Side-chain changes in an antibody Fv against a winged helix-turn-helix protein

The target was a winged helix-turn-helix domain-containing protein from Sunxiuqinia dokdonensis, possibly a single domain of it.

Target sequence: MIKADIGNTAGRIWQYLDKNGESTLADIKRDLMLRGSAVRMALGWLARENKIFFYGDEDNLSIILLY

Starting Fv, with heavy (H:) and light (L:) chains each numbered sequentially: VH: QVQLVQSGAEVKKPGSSVKVSCKASGGSSSILDISWVRQAPGQGLEWMGRIIIEILHTNYAQKFQGRVTITADKSTSTAYMELSSLRSEDTAVYYCARVNGYYISGGVYFSMDVWGQGTAVTVSS VL: DIQMTQSPSSLSASVGDRVTITCRASQSIRSRLSWYQQKPGKAPKLLIYAADRLDSGVPSRFSGSGSGTDFTLTITSLQPEDFATYYCQQGKKVPYTFGQGTKVEIK

The structures and effects described here are a model's predictions, plausible but never checked by measurement.

The first variant, H:Y103A/H:G106N, was expected to bind about as well as the starting design. In CDR-H3, H:Y103 had packed against target G56 and hydrogen-bonded to its backbone, whereas alanine only grazed target N60. The asparagine brushed target T24, D59, N60 and L61, and H:V108 gained packing on target Y55. Either the tyrosine contributed little or these contacts compensated. The starting design remained the baseline.

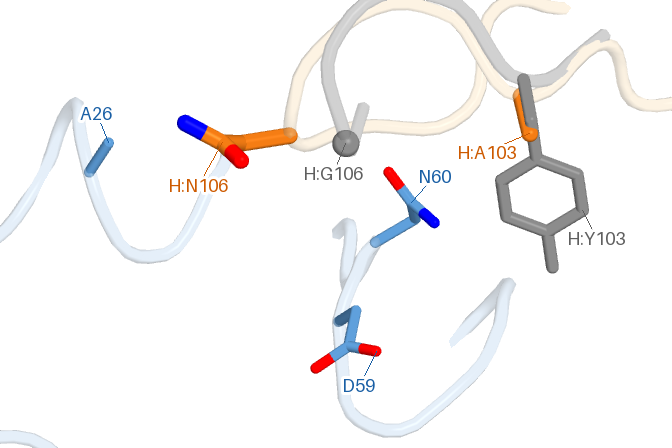
H:Y103A/H:G106N near target A26, D59 and N60, with the old binder laid onto the new pose, old side chains in gray, new ones in orange and target residues in blue. Dashes in these pictures mark polar contacts in a single prediction; the text counts only contacts that most of the models share.

H:D33R, in CDR-H1, was expected to reduce affinity sharply. The aspartate had hydrogen-bonded to target Y55, a strand residue, and with arginine the complex could not be modelled reliably. A long, positive side chain may not have fitted this arrangement of the loops, and the change was dropped.

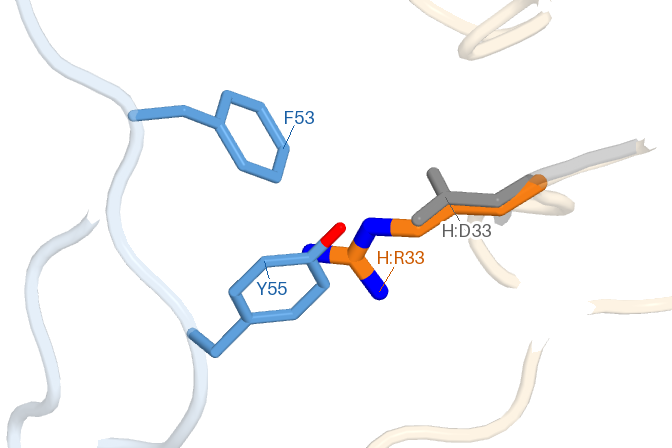
H:D33R near target F53 and Y55, with the variant laid onto the earlier design's pose.

The CDR-H3 variant H:F110N was expected to be a weaker binder. Phenylalanine had packed against target Y55, while asparagine made only a glancing contact with target E22. The Fv shifted, gaining packing between H:I52 and target I64 but losing, among other contacts, the hydrogen bond from H:D33 to Y55. Leaving Y55 less well covered probably explained the cost, and the baseline stood.

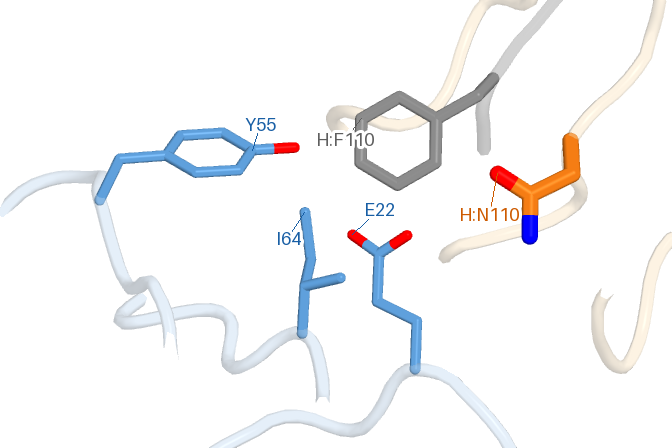
H:F110N with target E22, Y55 and I64.

With H:I55P, a large drop in affinity was expected. This CDR-H2 isoleucine had lain against target F53 and L66, a hydrophobic patch suited to its branched side chain. The variant had no dependable binding geometry and was discarded. Proline reaches less far and restricts the backbone, so it may have both uncovered the patch and distorted the loop.

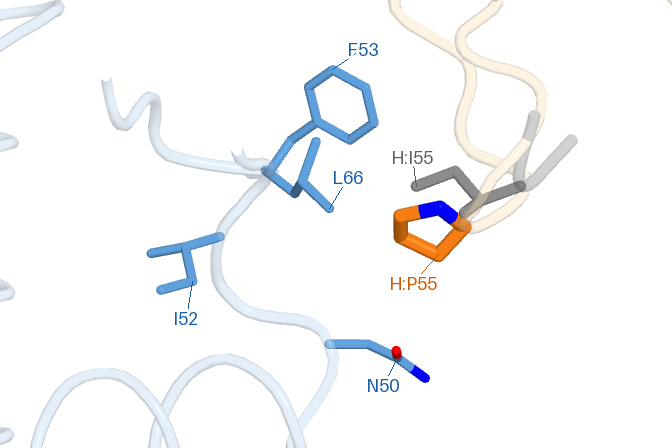
H:I55P with target N50, I52, F53 and L66.

L:K93E was expected to give a much weaker binder. The CDR-L3 lysine had formed a salt bridge with target D18, on a helix, and packed against target Y67. With glutamate, no trustworthy complex emerged. Placing a negative charge beside an aspartate was the likely cause, and lysine was retained.

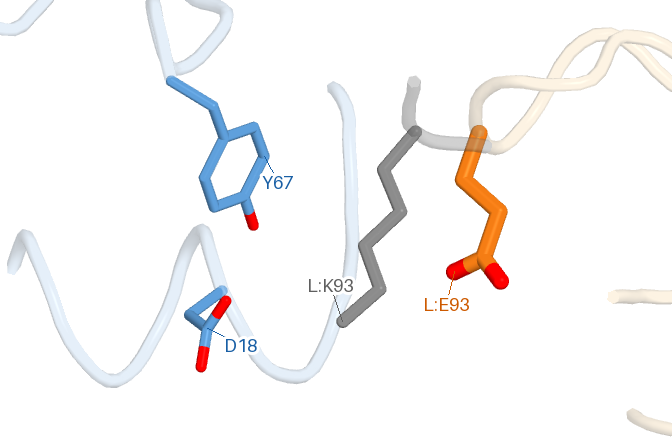
L:K93E with target D18 and Y67.

The pair H:G107Q/H:F110L, both in CDR-H3, was expected to reduce affinity. Glutamine hydrogen-bonded to target D27, where glycine had only skimmed E22, T24 and S62. Leucine still packed on target Y55, and new hydrogen bonds formed elsewhere. The contacts did not explain the loss, which could not be assigned to either change, and neither was kept.

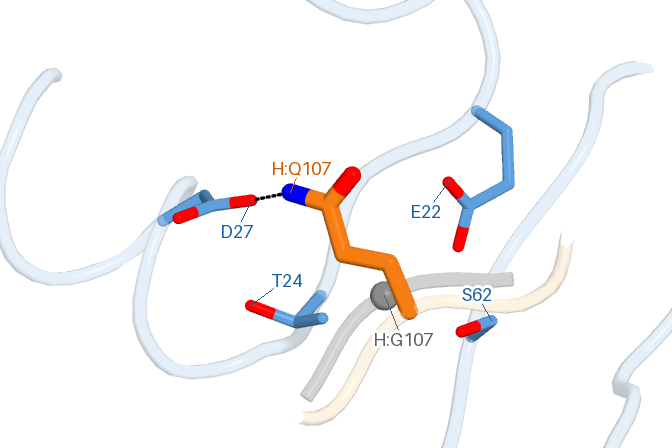
H:G107Q with target E22, T24, D27 and S62.

H:H57Y, in CDR-H2, was expected to enhance affinity. Tyrosine preserved the histidine's packing on target L66 and added a hydrogen bond to the backbone of target Y67. Its longer reach probably let it serve both the nonpolar side chain and the polar main chain at the target's C-terminal end. Other contacts rearranged too: H:G106 made a backbone hydrogen bond with target L61, and H:V108 replaced H:L32 against target Y55. This variant became the baseline.

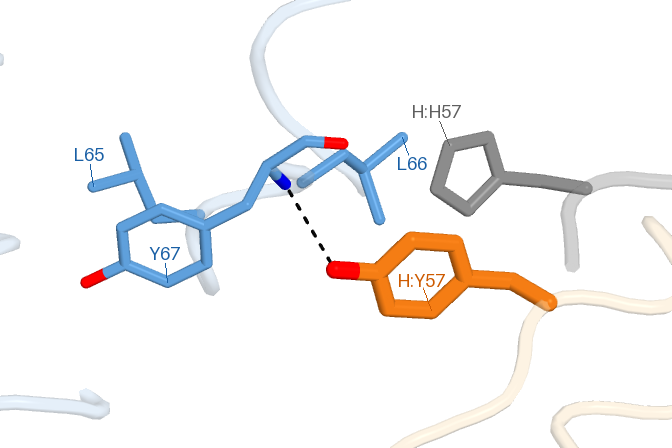
H:H57Y with target L65, L66 and Y67.

On that background, H:G101A/H:F110N was expected to be a much stronger binder, and both CDR-H3 changes were carried forward. Alanine packed on target Y55, where glycine had made no lasting contact. Asparagine exchanged the phenylalanine's packing on target E22 and Y55 for a hydrogen bond to E22. The Fv shifted, bringing H:I52 against target I64 and H:Y103 to target T24 and S62, while H:D33 left Y55.

Alone, H:F110N had been unfavorable. The alanine may have supplied the missing cover for Y55, but it was never tested separately and H:Y57 was now present too, so the gain belonged to the combination.

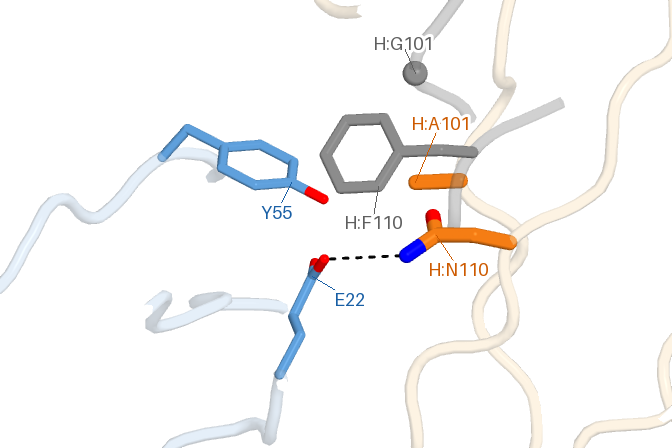
H:G101A/H:F110N with target E22 and Y55.

H:I31V was expected to leave affinity essentially unchanged. Neither side chain at this CDR-H1 position kept contact with the target, so removing a methyl group presumably mattered little. The baseline was unaltered.

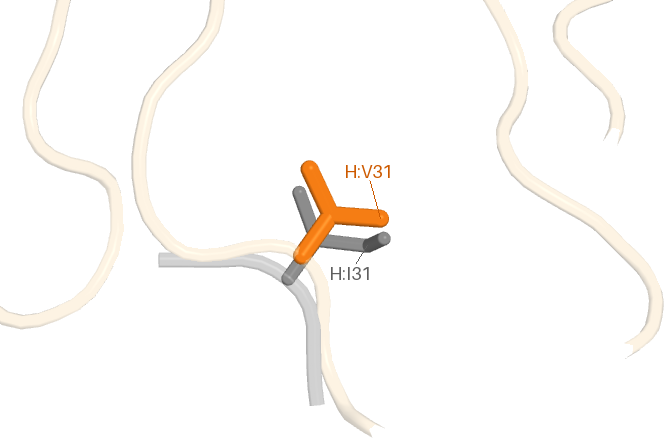
H:I31V, with no target residue close enough to be drawn.

The CDR-L3 change L:K92L was expected to reduce affinity greatly and was rejected. Leucine packed on target N20, just as lysine had. Nearby, L:R30 moved from target R30 and D31 to N20, giving up both a like-charge approach and a salt bridge, while L:K93 regained its salt bridge with target D18. This mixed exchange offered no clear reason for so large a loss.

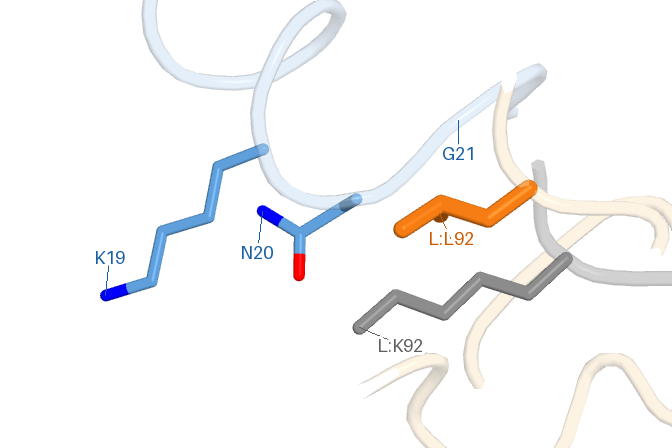
L:K92L with target K19, N20 and G21.

For H:I31V/H:M112L, no appreciable change in affinity was expected. Both were conservative replacements, in CDR-H1 and CDR-H3 respectively, and neither position engaged the target consistently before or after. They were not adopted.

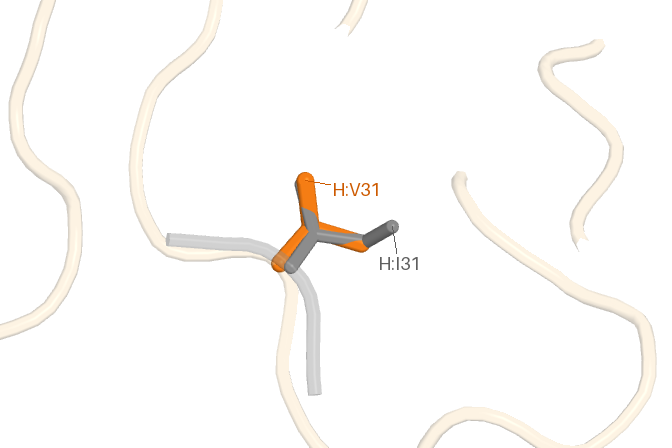
H:I31V, with no target residue near enough to appear.

The variant H:S29G/H:D33R/H:G107S was expected to be a stronger binder and became the baseline. H:29 stayed out of contact. H:D33 had by now disengaged, but arginine formed a salt bridge with target E22 and both packed on and hydrogen-bonded to target Y55. In CDR-H3, serine hydrogen-bonded to target D27, which glycine had only approached. The intervening changes and the shifted pose may have made room for an arginine that the starting design had not tolerated, although no single change could be credited with the gain.

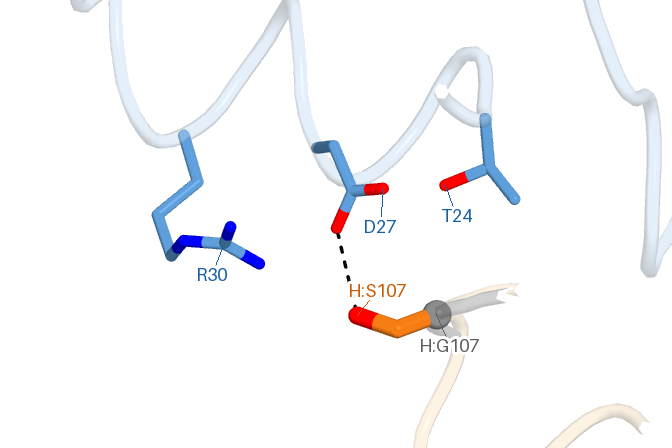
H:G107S with target T24, D27 and R30.

L:R30M, in CDR-L1, was expected to have little effect on affinity. The arginine had formed a salt bridge with target D31 while lying close to the positive target R30, and methionine merely brushed target N20. Attraction and repulsion along this helix may have roughly cancelled. The baseline kept its arginine.

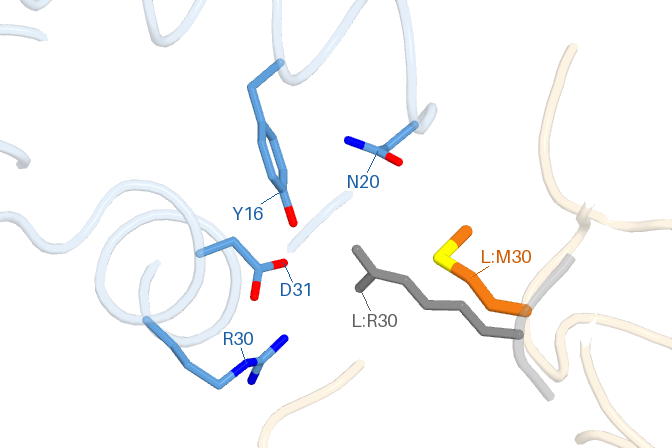
L:R30M with target Y16, N20, R30 and D31.

H:R33M was expected to bind about as well as the baseline and was not retained. Methionine gave up the salt bridge to target E22 and the contacts with Y55, only grazing E22 and I64. Some packing on target F53 and T24 also disappeared, while L:R32 gained a salt bridge with target D27. The arginine's contacts thus seemed dispensable or replaceable, despite their convincing appearance.

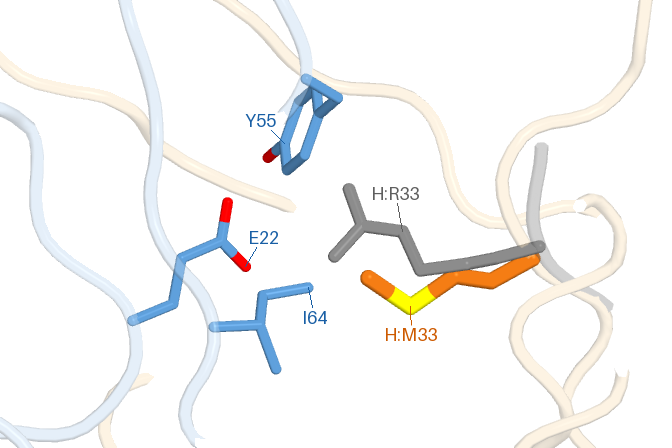
H:R33M with target E22, Y55 and I64.

A weaker binder was expected from H:S107L. Leucine packed against target D27 but could not replace the serine's hydrogen bond, and a new salt bridge from L:R30 to D27 apparently did not compensate. A small hydroxyl group probably suited this helical carboxylate better than bulky hydrocarbon, and serine stayed.

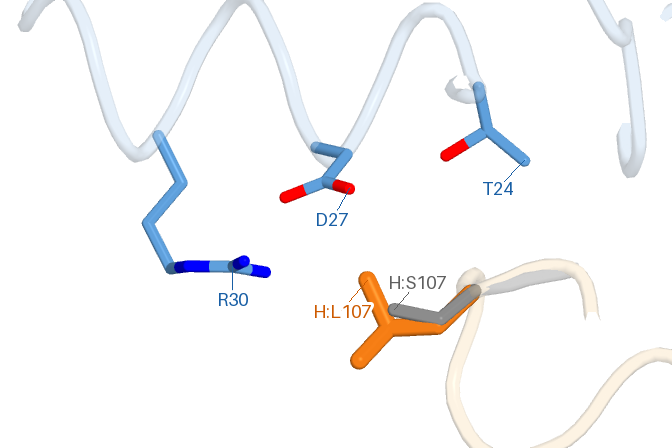
H:S107L with target T24, D27 and R30.

The combination H:S30D/L:R32K was expected to leave affinity much as it was. H:30, in CDR-H1, had no persistent target contact with either residue. In CDR-L1, lysine hydrogen-bonded to the backbone of target E22, whereas arginine had used that of N20. One flexible donor appeared able to stand in for another, and the baseline held.

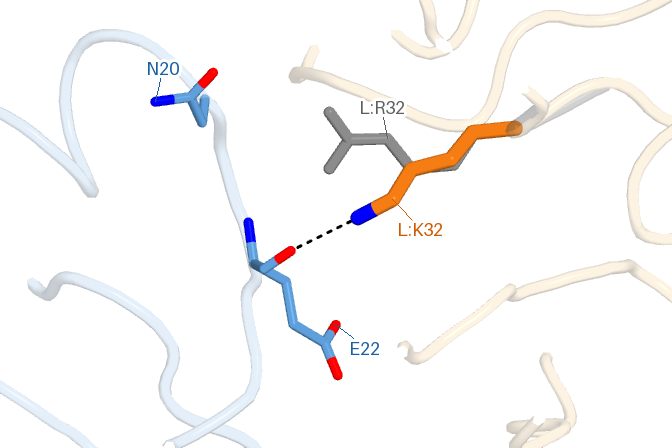
L:R32K with target N20 and E22.

H:L32I, in CDR-H1, was expected to be neutral for affinity. Leucine had packed on target F53 and Y55, and isoleucine kept only the contact with Y55. This edge of the aromatic patch seemed to accept either aliphatic shape, and leucine was left in place.

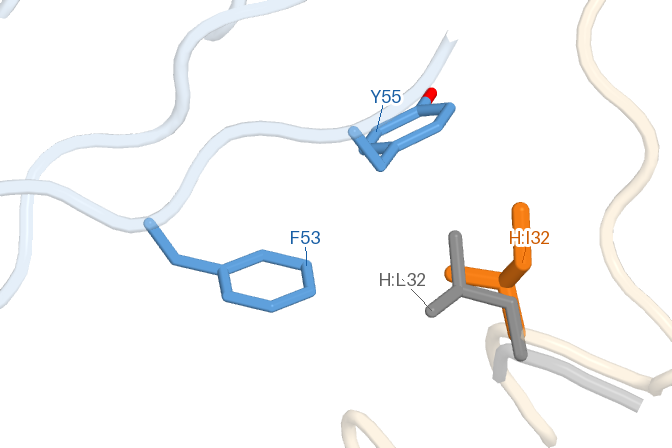
H:L32I with target F53 and Y55.

H:Y103F/L:K92F was expected to match the baseline in affinity and was not adopted. At H:103, phenylalanine lost the hydrogen bond to target S62 but packed on T24, Y55, N60 and S62, suggesting that the hydroxyl was not essential. At L:92, phenylalanine maintained packing on target N20. Unless the other change masked a cost, the earlier penalty for leucine there was not simply due to losing a positive charge.

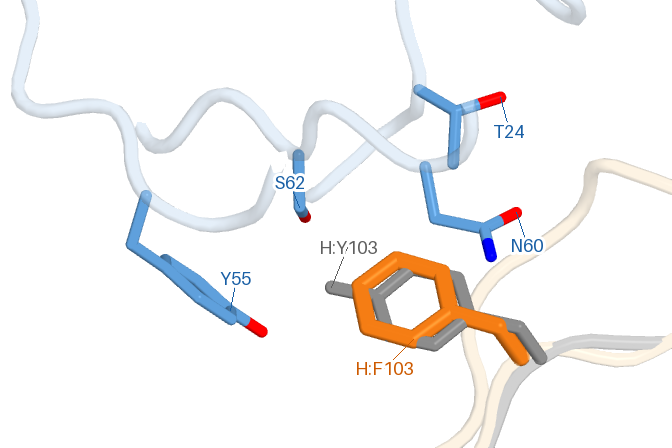
H:Y103F with target T24, Y55, N60 and S62.

The best design overall carried H:S29G/H:D33R/H:H57Y/H:G101A/H:G107S/H:F110N and an unchanged light chain. Its interface was modelled with confidence, and it was expected to be a much stronger binder than the starting Fv.

Final sequence: VH: QVQLVQSGAEVKKPGSSVKVSCKASGGSGSILRISWVRQAPGQGLEWMGRIIIEILYTNYAQKFQGRVTITADKSTSTAYMELSSLRSEDTAVYYCARVNAYYISGSVYNSMDVWGQGTAVTVSS VL: DIQMTQSPSSLSASVGDRVTITCRASQSIRSRLSWYQQKPGKAPKLLIYAADRLDSGVPSRFSGSGSGTDFTLTITSLQPEDFATYYCQQGKKVPYTFGQGTKVEIK

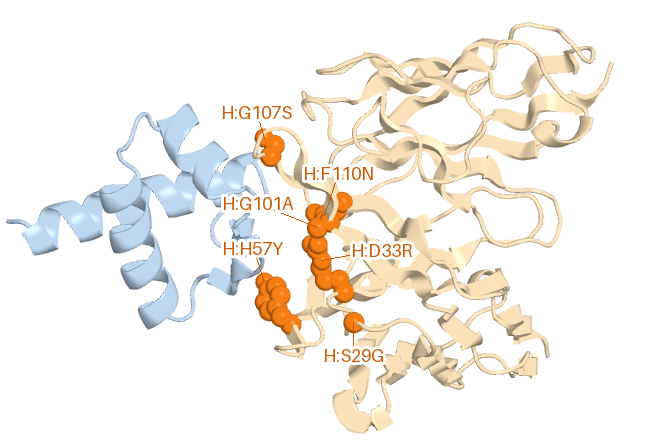
The whole final complex, with the target in pale blue, the binder in pale orange and side chains that differ from the start as orange spheres.

Taken together, the predictions favored nonpolar cover for target F53, Y55, I64 and L66. This came from aliphatic residues at H:32, H:52 and H:55, alanine at H:101, and a tyrosine at H:57 that also reached the backbone of Y67. An aromatic ring at H:103 and valine at H:108 lay against the region around target T24. The target's acidic residues were best met by polar partners: serine at H:107 for D27, lysine at L:93 near D18, and asparagine at H:110 for E22, the last favored only alongside H:A101 and H:Y57. Salt bridges from H:33 and L:30 appeared optional.

The predictions argued against proline at H:55, a negative charge at L:93, and leucine at H:107 or L:92. They also favored judging each side chain in its current setting, since H:D33R and H:F110N were each unfavorable alone in the starting Fv yet both belonged to the best design.